A binder for this site on the sulfur carrier protein ThiS, from Actinomycetes, has to serve two kinds of chemistry at once. The target's strands present small, water-avoiding valines and alanines right beside charged glutamates, so the binder must cover a greasy surface while giving the acids polar partners.

Target sequence: MIELNGRPTPAADRTLEEALASLDLPPTGCAVAVNGEVVPRSEHAVHRLRDGDVVEVVTAVQGG

Starting minibinder, 89 residues: SERARRRRRRRIMRIIWRLKALKVLLKEEYPGDPDVEEFIDLIDDAIDAYEEYEEDPGKEQDVIDAIKKLERESKKVDFLERLMKQVLA

A model of the two together, with the target as the first chain:
Amino acid sequence: MIELNGRPTPAADRTLEEALASLDLPPTGCAVAVNGEVVPRSEHAVHRLRDGDVVEVVTAVQGG
Amino acid sequence: SERARRRRRRRIMRIIWRLKALKVLLKEEYPGDPDVEEFIDLIDDAIDAYEEYEEDPGKEQDVIDAIKKLERESKKVDFLERLMKQVLA
């Protein structure tokens, strides 16, 4: 169980890329911090999430 | 109460962590935009205030004030306001 933008989310042991894809977030146009450190986009595919991780995601939203 | 203080402290932490992510996003999406660069400076001010607060609990109001300034300034530009709504959610 991780915390994603303040909500408990069952994504422990997944990569960050897998967790973001399950939320229908595009691979570009977002930025992610895990436990207070930004994880660069090039590392999303190899960054494994652990139980208790706190993940904060901010997305660019086009349009409006 | 102690419970309310813990909730506020954790909320401040999450806001700052989202601001770190937002700074990276803004640099990628709006390179060279002077309004965005000015806003990033305010983000850096909030991050700096939080680092002082981590070492000195009496600095909490400085972090809150920096975050409030970001919220006010974001209202001048529609896309910044939308992004700050994500940060503050």
């Amino acid at each position: 169980m991780i915390e994603l933008n303040g909500r408990p989310t069952p994504a422990a042991d997944r990569t960050l890329e897998e967790a973001l894809a399950s939320l229908d977030l595009p691979p570009t146009g977002c930025a992610v911090a895990v436990n207070g450190e930004v994880v660069p986009r090039s590392e999303h595919a190899v960054h494994r999430l652990r139980d208790g991780d706190v993940v904060e995601v901010v997305t660019a939203v086009q349009g409006g | 109460s102690e419970r309310a203080r813990r909730r506020r402290r954790r909320r401040i932490m999450r806001i700052i962590w989202r601001l770190k992510a937002l700074k990276v996003l803004l640099k990628e999406e709006y390179p060279g935009d002077p309004d965005v660069e000015e806003f990033i400076d305010l983000i850096d001010d909030a991050i700096d205030a939080y680092e002082e607060y981590e070492e000195d609990p009496g600095k909490e109001q400085d972090v809150i004030d920096a975050i409030k300034k970001l919220e006010r300034e974001s209202k001048k530009v529609d896309f910044l306001e939308r992004l700050m709504k994500q940060v503050l959610a």

The binder lays its first helix across the site, while its fourth helix reaches the region around target T59. Every structure and every effect on binding described here is predicted by computation, not measured. Each candidate alters the running best, which is initially the starting design.

## Candidate 1: position 18

Is R18K an upgrade? No, it is predicted to be more of a sidegrade. In the binder's first helix, lysine does what arginine did, lying against target E56 and V58 and forming a salt bridge with E56. Either long, positive side chain seems to serve. The starting design remains the running best.

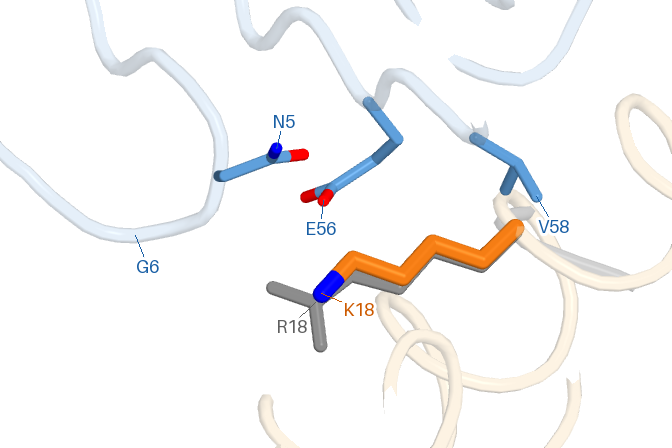
R18K near target E56 and V58, with the old side chain in gray, the new one in orange and target residues in blue. Each close-up shows one of several predicted models, with close polar atoms joined by dashes; the text goes by what most predictions agree on, which may be fewer bonds.

## Candidate 2: position 17

Is W17M likely to be harmful to binding? Yes, likely harmful, so it is dropped. The first-helix tryptophan covers target N35, G36, V54 and E56. Methionine reaches all of these and A33 too, although binder A21 loses touch with target V32. A flexible chain may cover this patch less well than a flat, rigid ring.

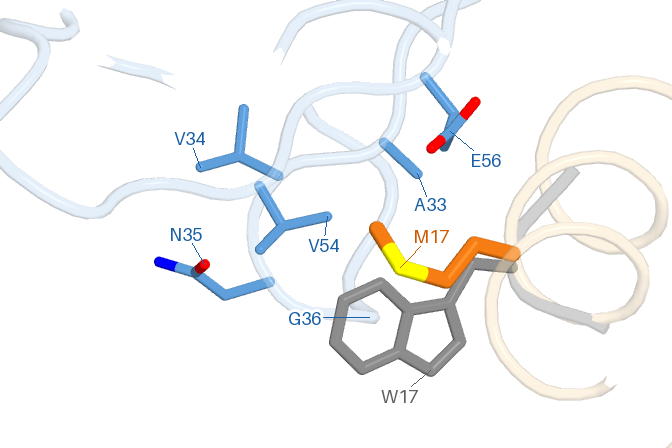
W17M with target A33, N35, G36, V54 and E56.

## Candidate 3: positions 10 and 18

Is R10H+R18K harmful or helpful? Helpful, according to the prediction, and it becomes the running best. At position 10 in the first helix, a salt bridge with target E3 gives way to a histidine hydrogen bond. Binder K18 keeps the arginine's contacts, and binder R14 gains a salt bridge with target E56. Since R18K alone makes little difference, the gain probably comes from H10, by itself or in concert with K18.

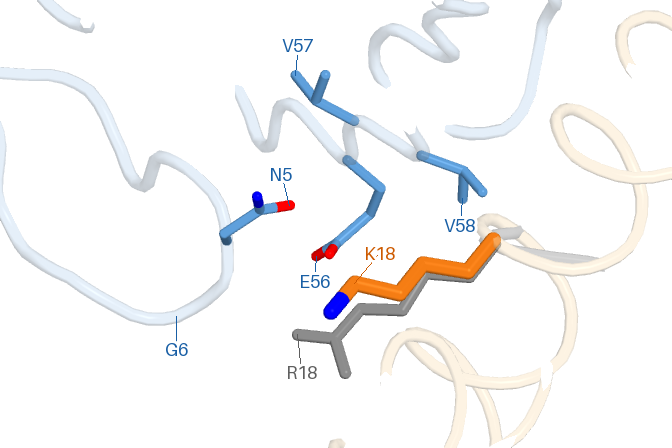
The R18K part of the pair, near target N5, E56 and V58.

## Candidate 4: position 14

How does R14Q compare with the running best? It probably underperforms and is set aside. From the first helix, binder R14 forms salt bridges with target E3 and E56, lies against E56 and hydrogen-bonds to the backbone of N5. Glutamine retains only a hydrogen bond to E3 and the packing on E56. A neutral amide appears a weak substitute for a positive charge between these acids.

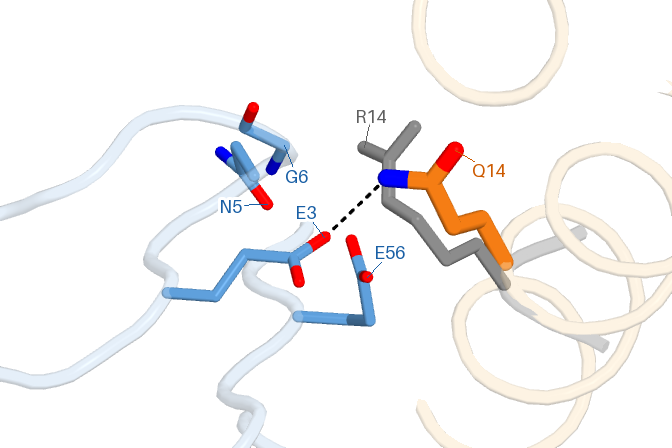
R14Q with target E3, N5 and E56.

## Candidate 5: position 14

Is the R14H variant a poorer binder than the running best? Yes, it is predicted to be poorer, and R14 stays. Histidine touches and hydrogen-bonds to target E56 but misses E3 and N5, and binder K18 loses its own salt bridge with E56. The short, mostly neutral ring seems unable to span the acids.

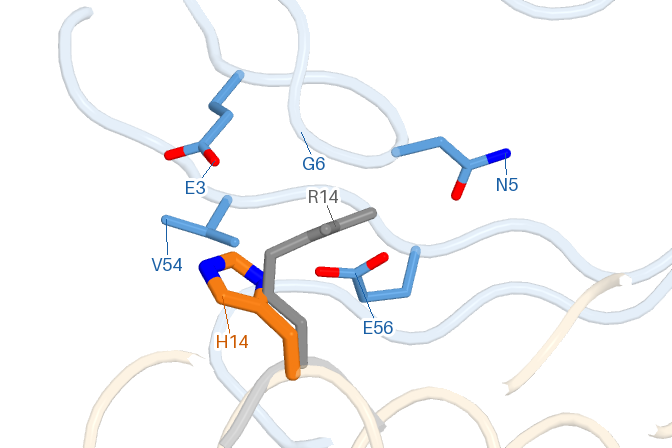
R14H with target E3, N5 and E56.

## Candidate 6: positions 14 and 22

Is R14E+L22R an upgrade? No, it is predicted to be a severe downgrade and is discarded. No reliable bound arrangement emerges, so the new contacts are unknown. Glutamate would bring negative charge to target E3 and E56, while arginine would replace a first-helix leucine that rests on the nonpolar target V58. Either could be costly.

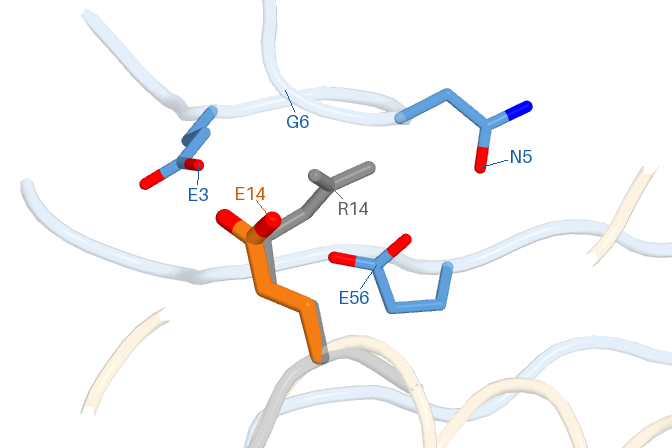
R14E beside target E3, N5 and E56, with the variant laid onto the earlier design's pose.

## Candidate 7: position 14

Is R14S likely to be harmful to binding? Yes, harm is expected, and the running best stands. Serine makes a hydrogen bond to target E56, but the salt bridges and the link to the target's N5 backbone vanish. A small hydroxyl apparently lacks the reach and charge that this spot rewards.

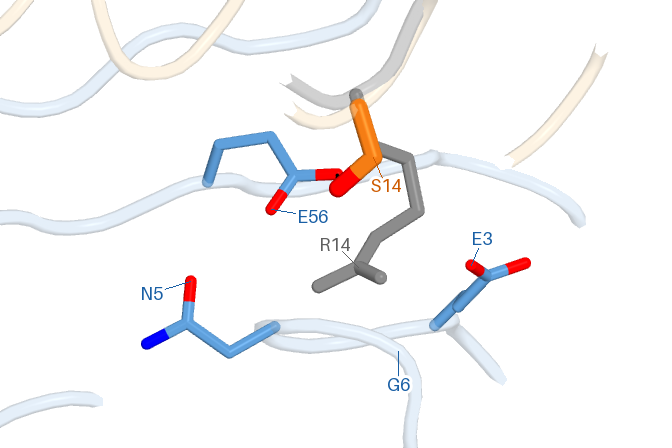
R14S with target E3, N5 and E56.

## Candidate 8: positions 18 and 20

Is K18L+K20S harmful or helpful? Harmful, the modelling suggests, so neither change is kept. Leucine still lies against target E56 but gives up the salt bridge and the contact with V58. At position 20, also in the first helix, serine loses lysine's hydrogen bond to the backbone of target G36 and only grazes V38. Both changes remove a polar link and a positive charge, and their effects cannot be separated.

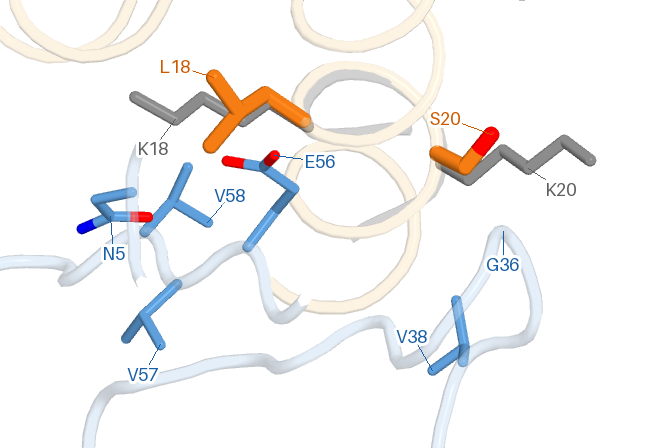
K18L+K20S with target G36, V38, E56 and V58.

## Candidate 9: positions 14 and 20

How does R14H+K20W fare against the running best? It probably underperforms by a wide margin and is rejected. The model cannot place it on the target with confidence. R14H alone costs less, which suggests that tryptophan in place of binder K20, next to target G36, adds to the damage. There are no dependable contacts to show how.

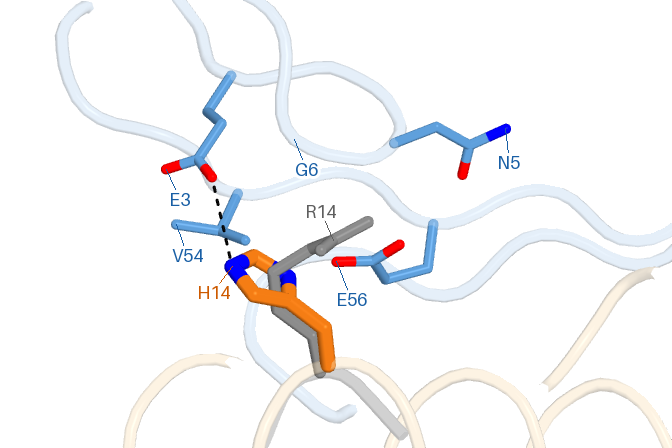
The R14H part of the pair, with target E3, N5 and E56.

## Candidate 10: position 82

Is the R82E variant a poorer binder than the running best? No, it is predicted to bind better and takes over as the running best. This fourth-helix position only brushes target V61, whether it holds arginine or glutamate, but neighbouring binder L83 now settles against V61. The charge reversal may help the helix seat itself, though the contacts explain little of the gain.

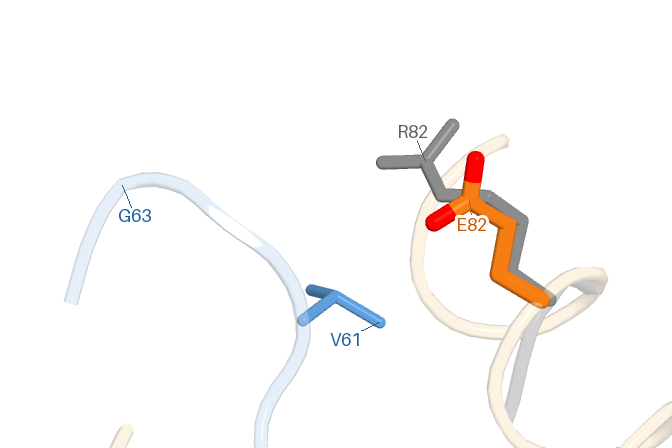
R82E near target V61 and G63.

## Candidate 11: position 20

Is K20Y an upgrade? No, the prediction makes it a sidegrade, and K20 stays. Tyrosine rests on target G36 in place of hydrogen-bonding to its backbone, and binder L25 loses contact with target G29. Glycine leaves the backbone exposed, so a ring lying against it may make up for the lost bond.

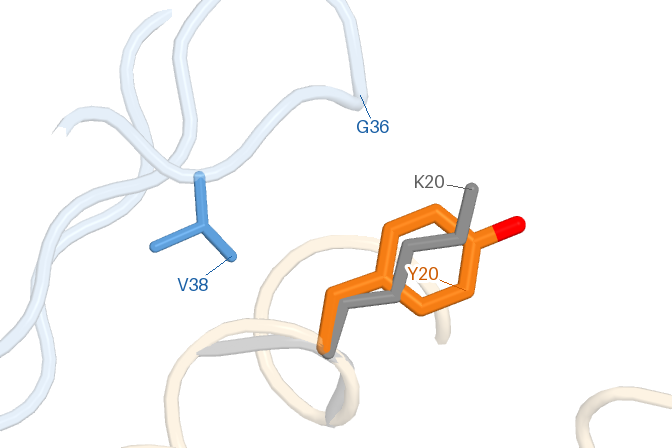
K20Y with target G36 and V38.

## Candidate 12: position 14

Is R14S likely to be harmful to binding now that the binder carries E82? Yes, likely harmful again, and it is not adopted. Serine offers just a hydrogen bond to target E56, whereas arginine also engages E3, N5 and G6. Binder W17 gains contact with target E56, but binder H10 no longer packs against target E3. The improvement in the fourth helix does not seem to make R14 dispensable.

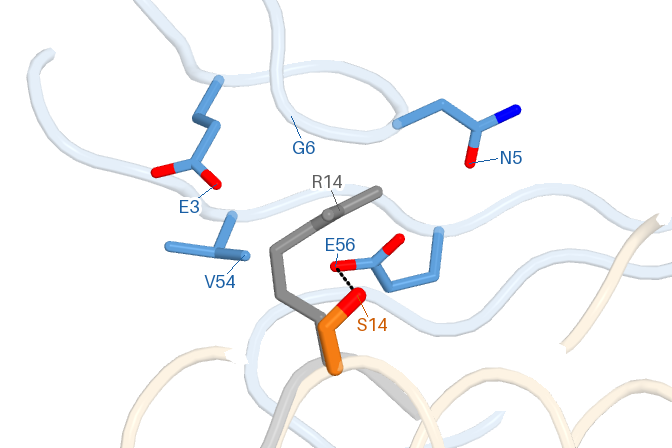
R14S with target E3, N5, G6 and E56.

## Candidate 13: positions 79 and 83

Is F79M+L83F harmful or helpful? Neither, as far as the prediction shows, so the running best is unchanged. In the fourth helix, M79 leans on target V61, which phenylalanine hardly reached, and F83 extends beyond V61 to target V58 and A60. Binder L22 gains contact with target V58, but binder L25 and E29 lose target A60. Nonpolar contact appears to be redistributed with little net benefit.

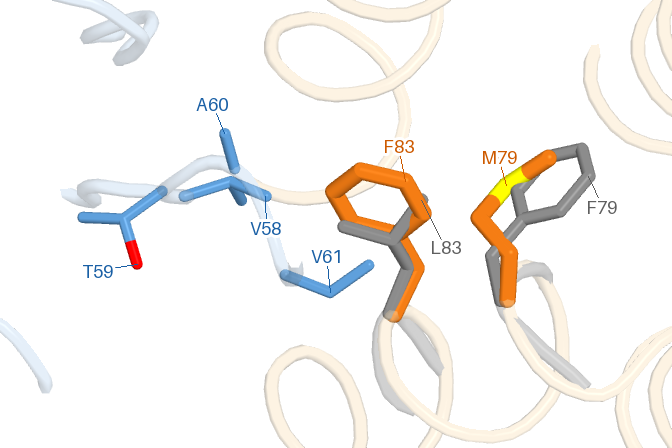
F79M+L83F with target V58, A60 and V61.

## Candidate 14: position 21

How does A21Y compare with the running best? It probably falls far short and is discarded. The first-helix alanine sits against target A31 and V32, and with tyrosine there the model finds no trustworthy complex. The helix presumably runs too close to the strand to admit a large ring.

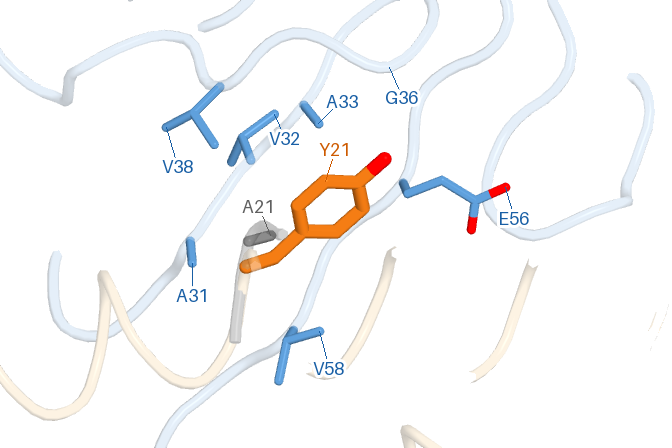
A21Y with target A31, V32, A33 and V58.

## Candidate 15: position 21

Is the A21L variant a poorer binder than the running best? Yes, it is predicted to be much poorer, and A21 stays. Leucine keeps target A31 and V32 and adds A33, E56, V57 and V58. However, binder H10 loses its hold on target E3, and binder R14 loses its salt bridge to that residue. The extra bulk probably shifts the helix, so touching more residues need not mean fitting better.

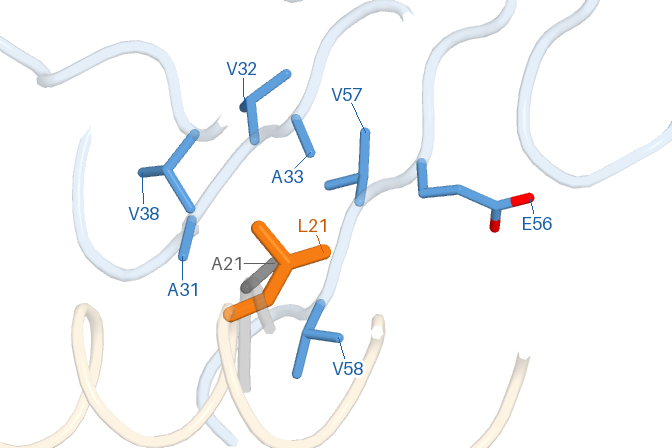
A21L with target A31, V32, A33, E56, V57 and V58.

## Candidate 16: position 86

Is Q86V an upgrade? No, it is a predicted downgrade and is dropped. From the fourth helix, glutamine hydrogen-bonds to both the backbone and the side chain of target T59. Valine can do neither and only skims target V57. Binder L83 also moves from target V61 to A60. The missing hydrogen bonds are the likeliest cause.

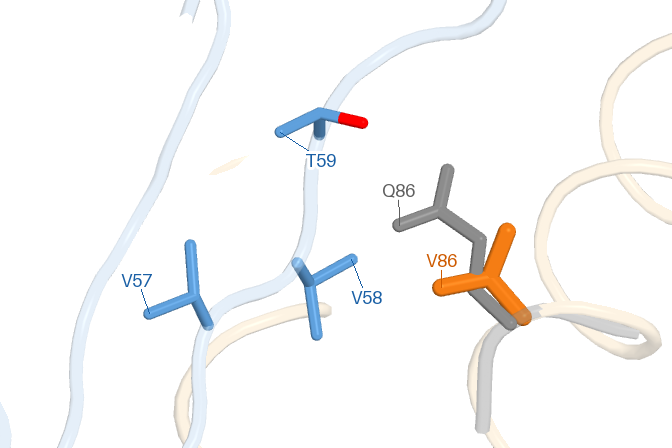
Q86V with target V57, V58 and T59.

## Candidate 17: positions 14 and 28

Is R14K+E28Y likely to be harmful to binding? Yes, likely very harmful, and neither change survives. Lysine keeps a salt bridge with target E3 but loses E56, N5 and G6, and binder H10 parts from target E3. Farther along the first helix, Y28 merely lies against target R41, where glutamate formed a salt bridge. Lysine's amine may be less able than arginine's broad tip to serve several partners, but the blame cannot be assigned to one change.

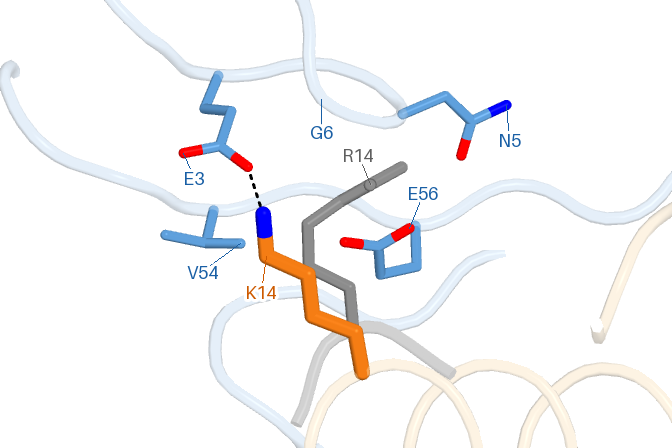
The R14K part of the pair, with target E3, N5, G6 and E56.

## Candidate 18: position 17

Is W17Y harmful or helpful? Helpful, by the prediction, and it becomes the running best. Tyrosine covers target N35, G36 and V54 and also reaches E56, which tryptophan has ceased to touch. Binder M13 now meets target V54, and binder K18 hydrogen-bonds to target N5 and the V57 backbone. In exchange, binder L25 loses target A60, and binder E28 loses its salt bridge with target R41. A smaller ring may preserve the flat contact that methionine lacks while letting its neighbours settle closer.

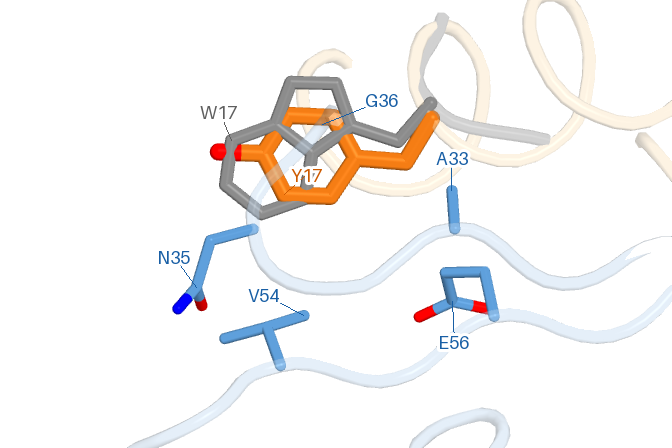
W17Y with target N35, G36, V54 and E56.

## Candidate 19: position 22

How does L22M compare with the running best? It probably matches it and is not carried forward. Leucine and methionine alike make only glancing contact with target V58. Elsewhere, binder A21 gains target V58, binder L25 trades target G29 for A60, and binder E28 regains target R41. This edge position seems indifferent between these similar nonpolar chains.

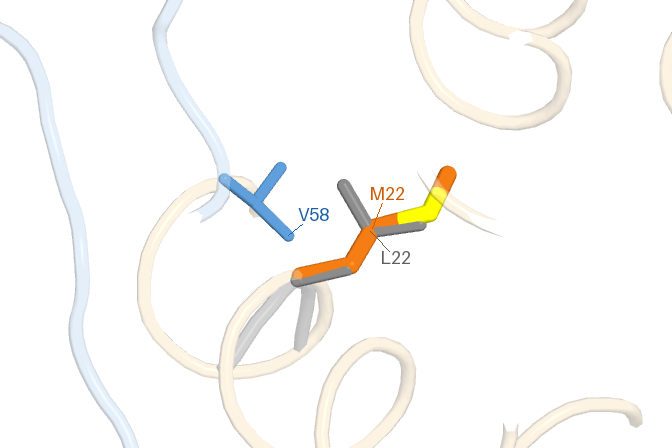
L22M with target V58.

## What this target wants

The best design overall carries R10H+W17Y+R18K+R82E. It is predicted to bind far better than the starting design, with a confidently modelled interface.

Final sequence: SERARRRRRHRIMRIIYKLKALKVLLKEEYPGDPDVEEFIDLIDDAIDAYEEYEEDPGKEQDVIDAIKKLERESKKVDFLEELMKQVLA

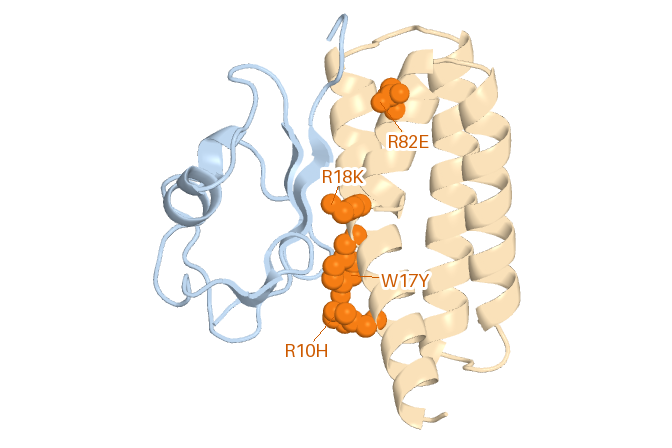
The whole final complex, with the target in pale blue, the binder in pale orange and the side chains that differ from the start as orange spheres.

The predictions favor a first helix anchored by arginine at binder position 14, spanning target E3 and E56. They support it with histidine at 10 facing E3 and a long positive chain at 18 facing E56. Binder position 17 does best with an aromatic ring, preferably tyrosine, over target N35, G36 and V54. Position 21 needs to stay as small as alanine against target A31 and V32, while binder V24 and L25, never varied, supply nearby nonpolar contact.

In the fourth helix, the predictions favor glutamine at 86 for hydrogen bonding to target T59, glutamate over arginine at 82, and a nonpolar residue at 83 against target V61. There is some latitude at binder position 20, with lysine or tyrosine, and at 22, with leucine or methionine.

The changes predicted to be worth avoiding are replacing binder R14, enlarging A21, swapping the ring at 17 for methionine, and stripping position 86 of its hydrogen bonds.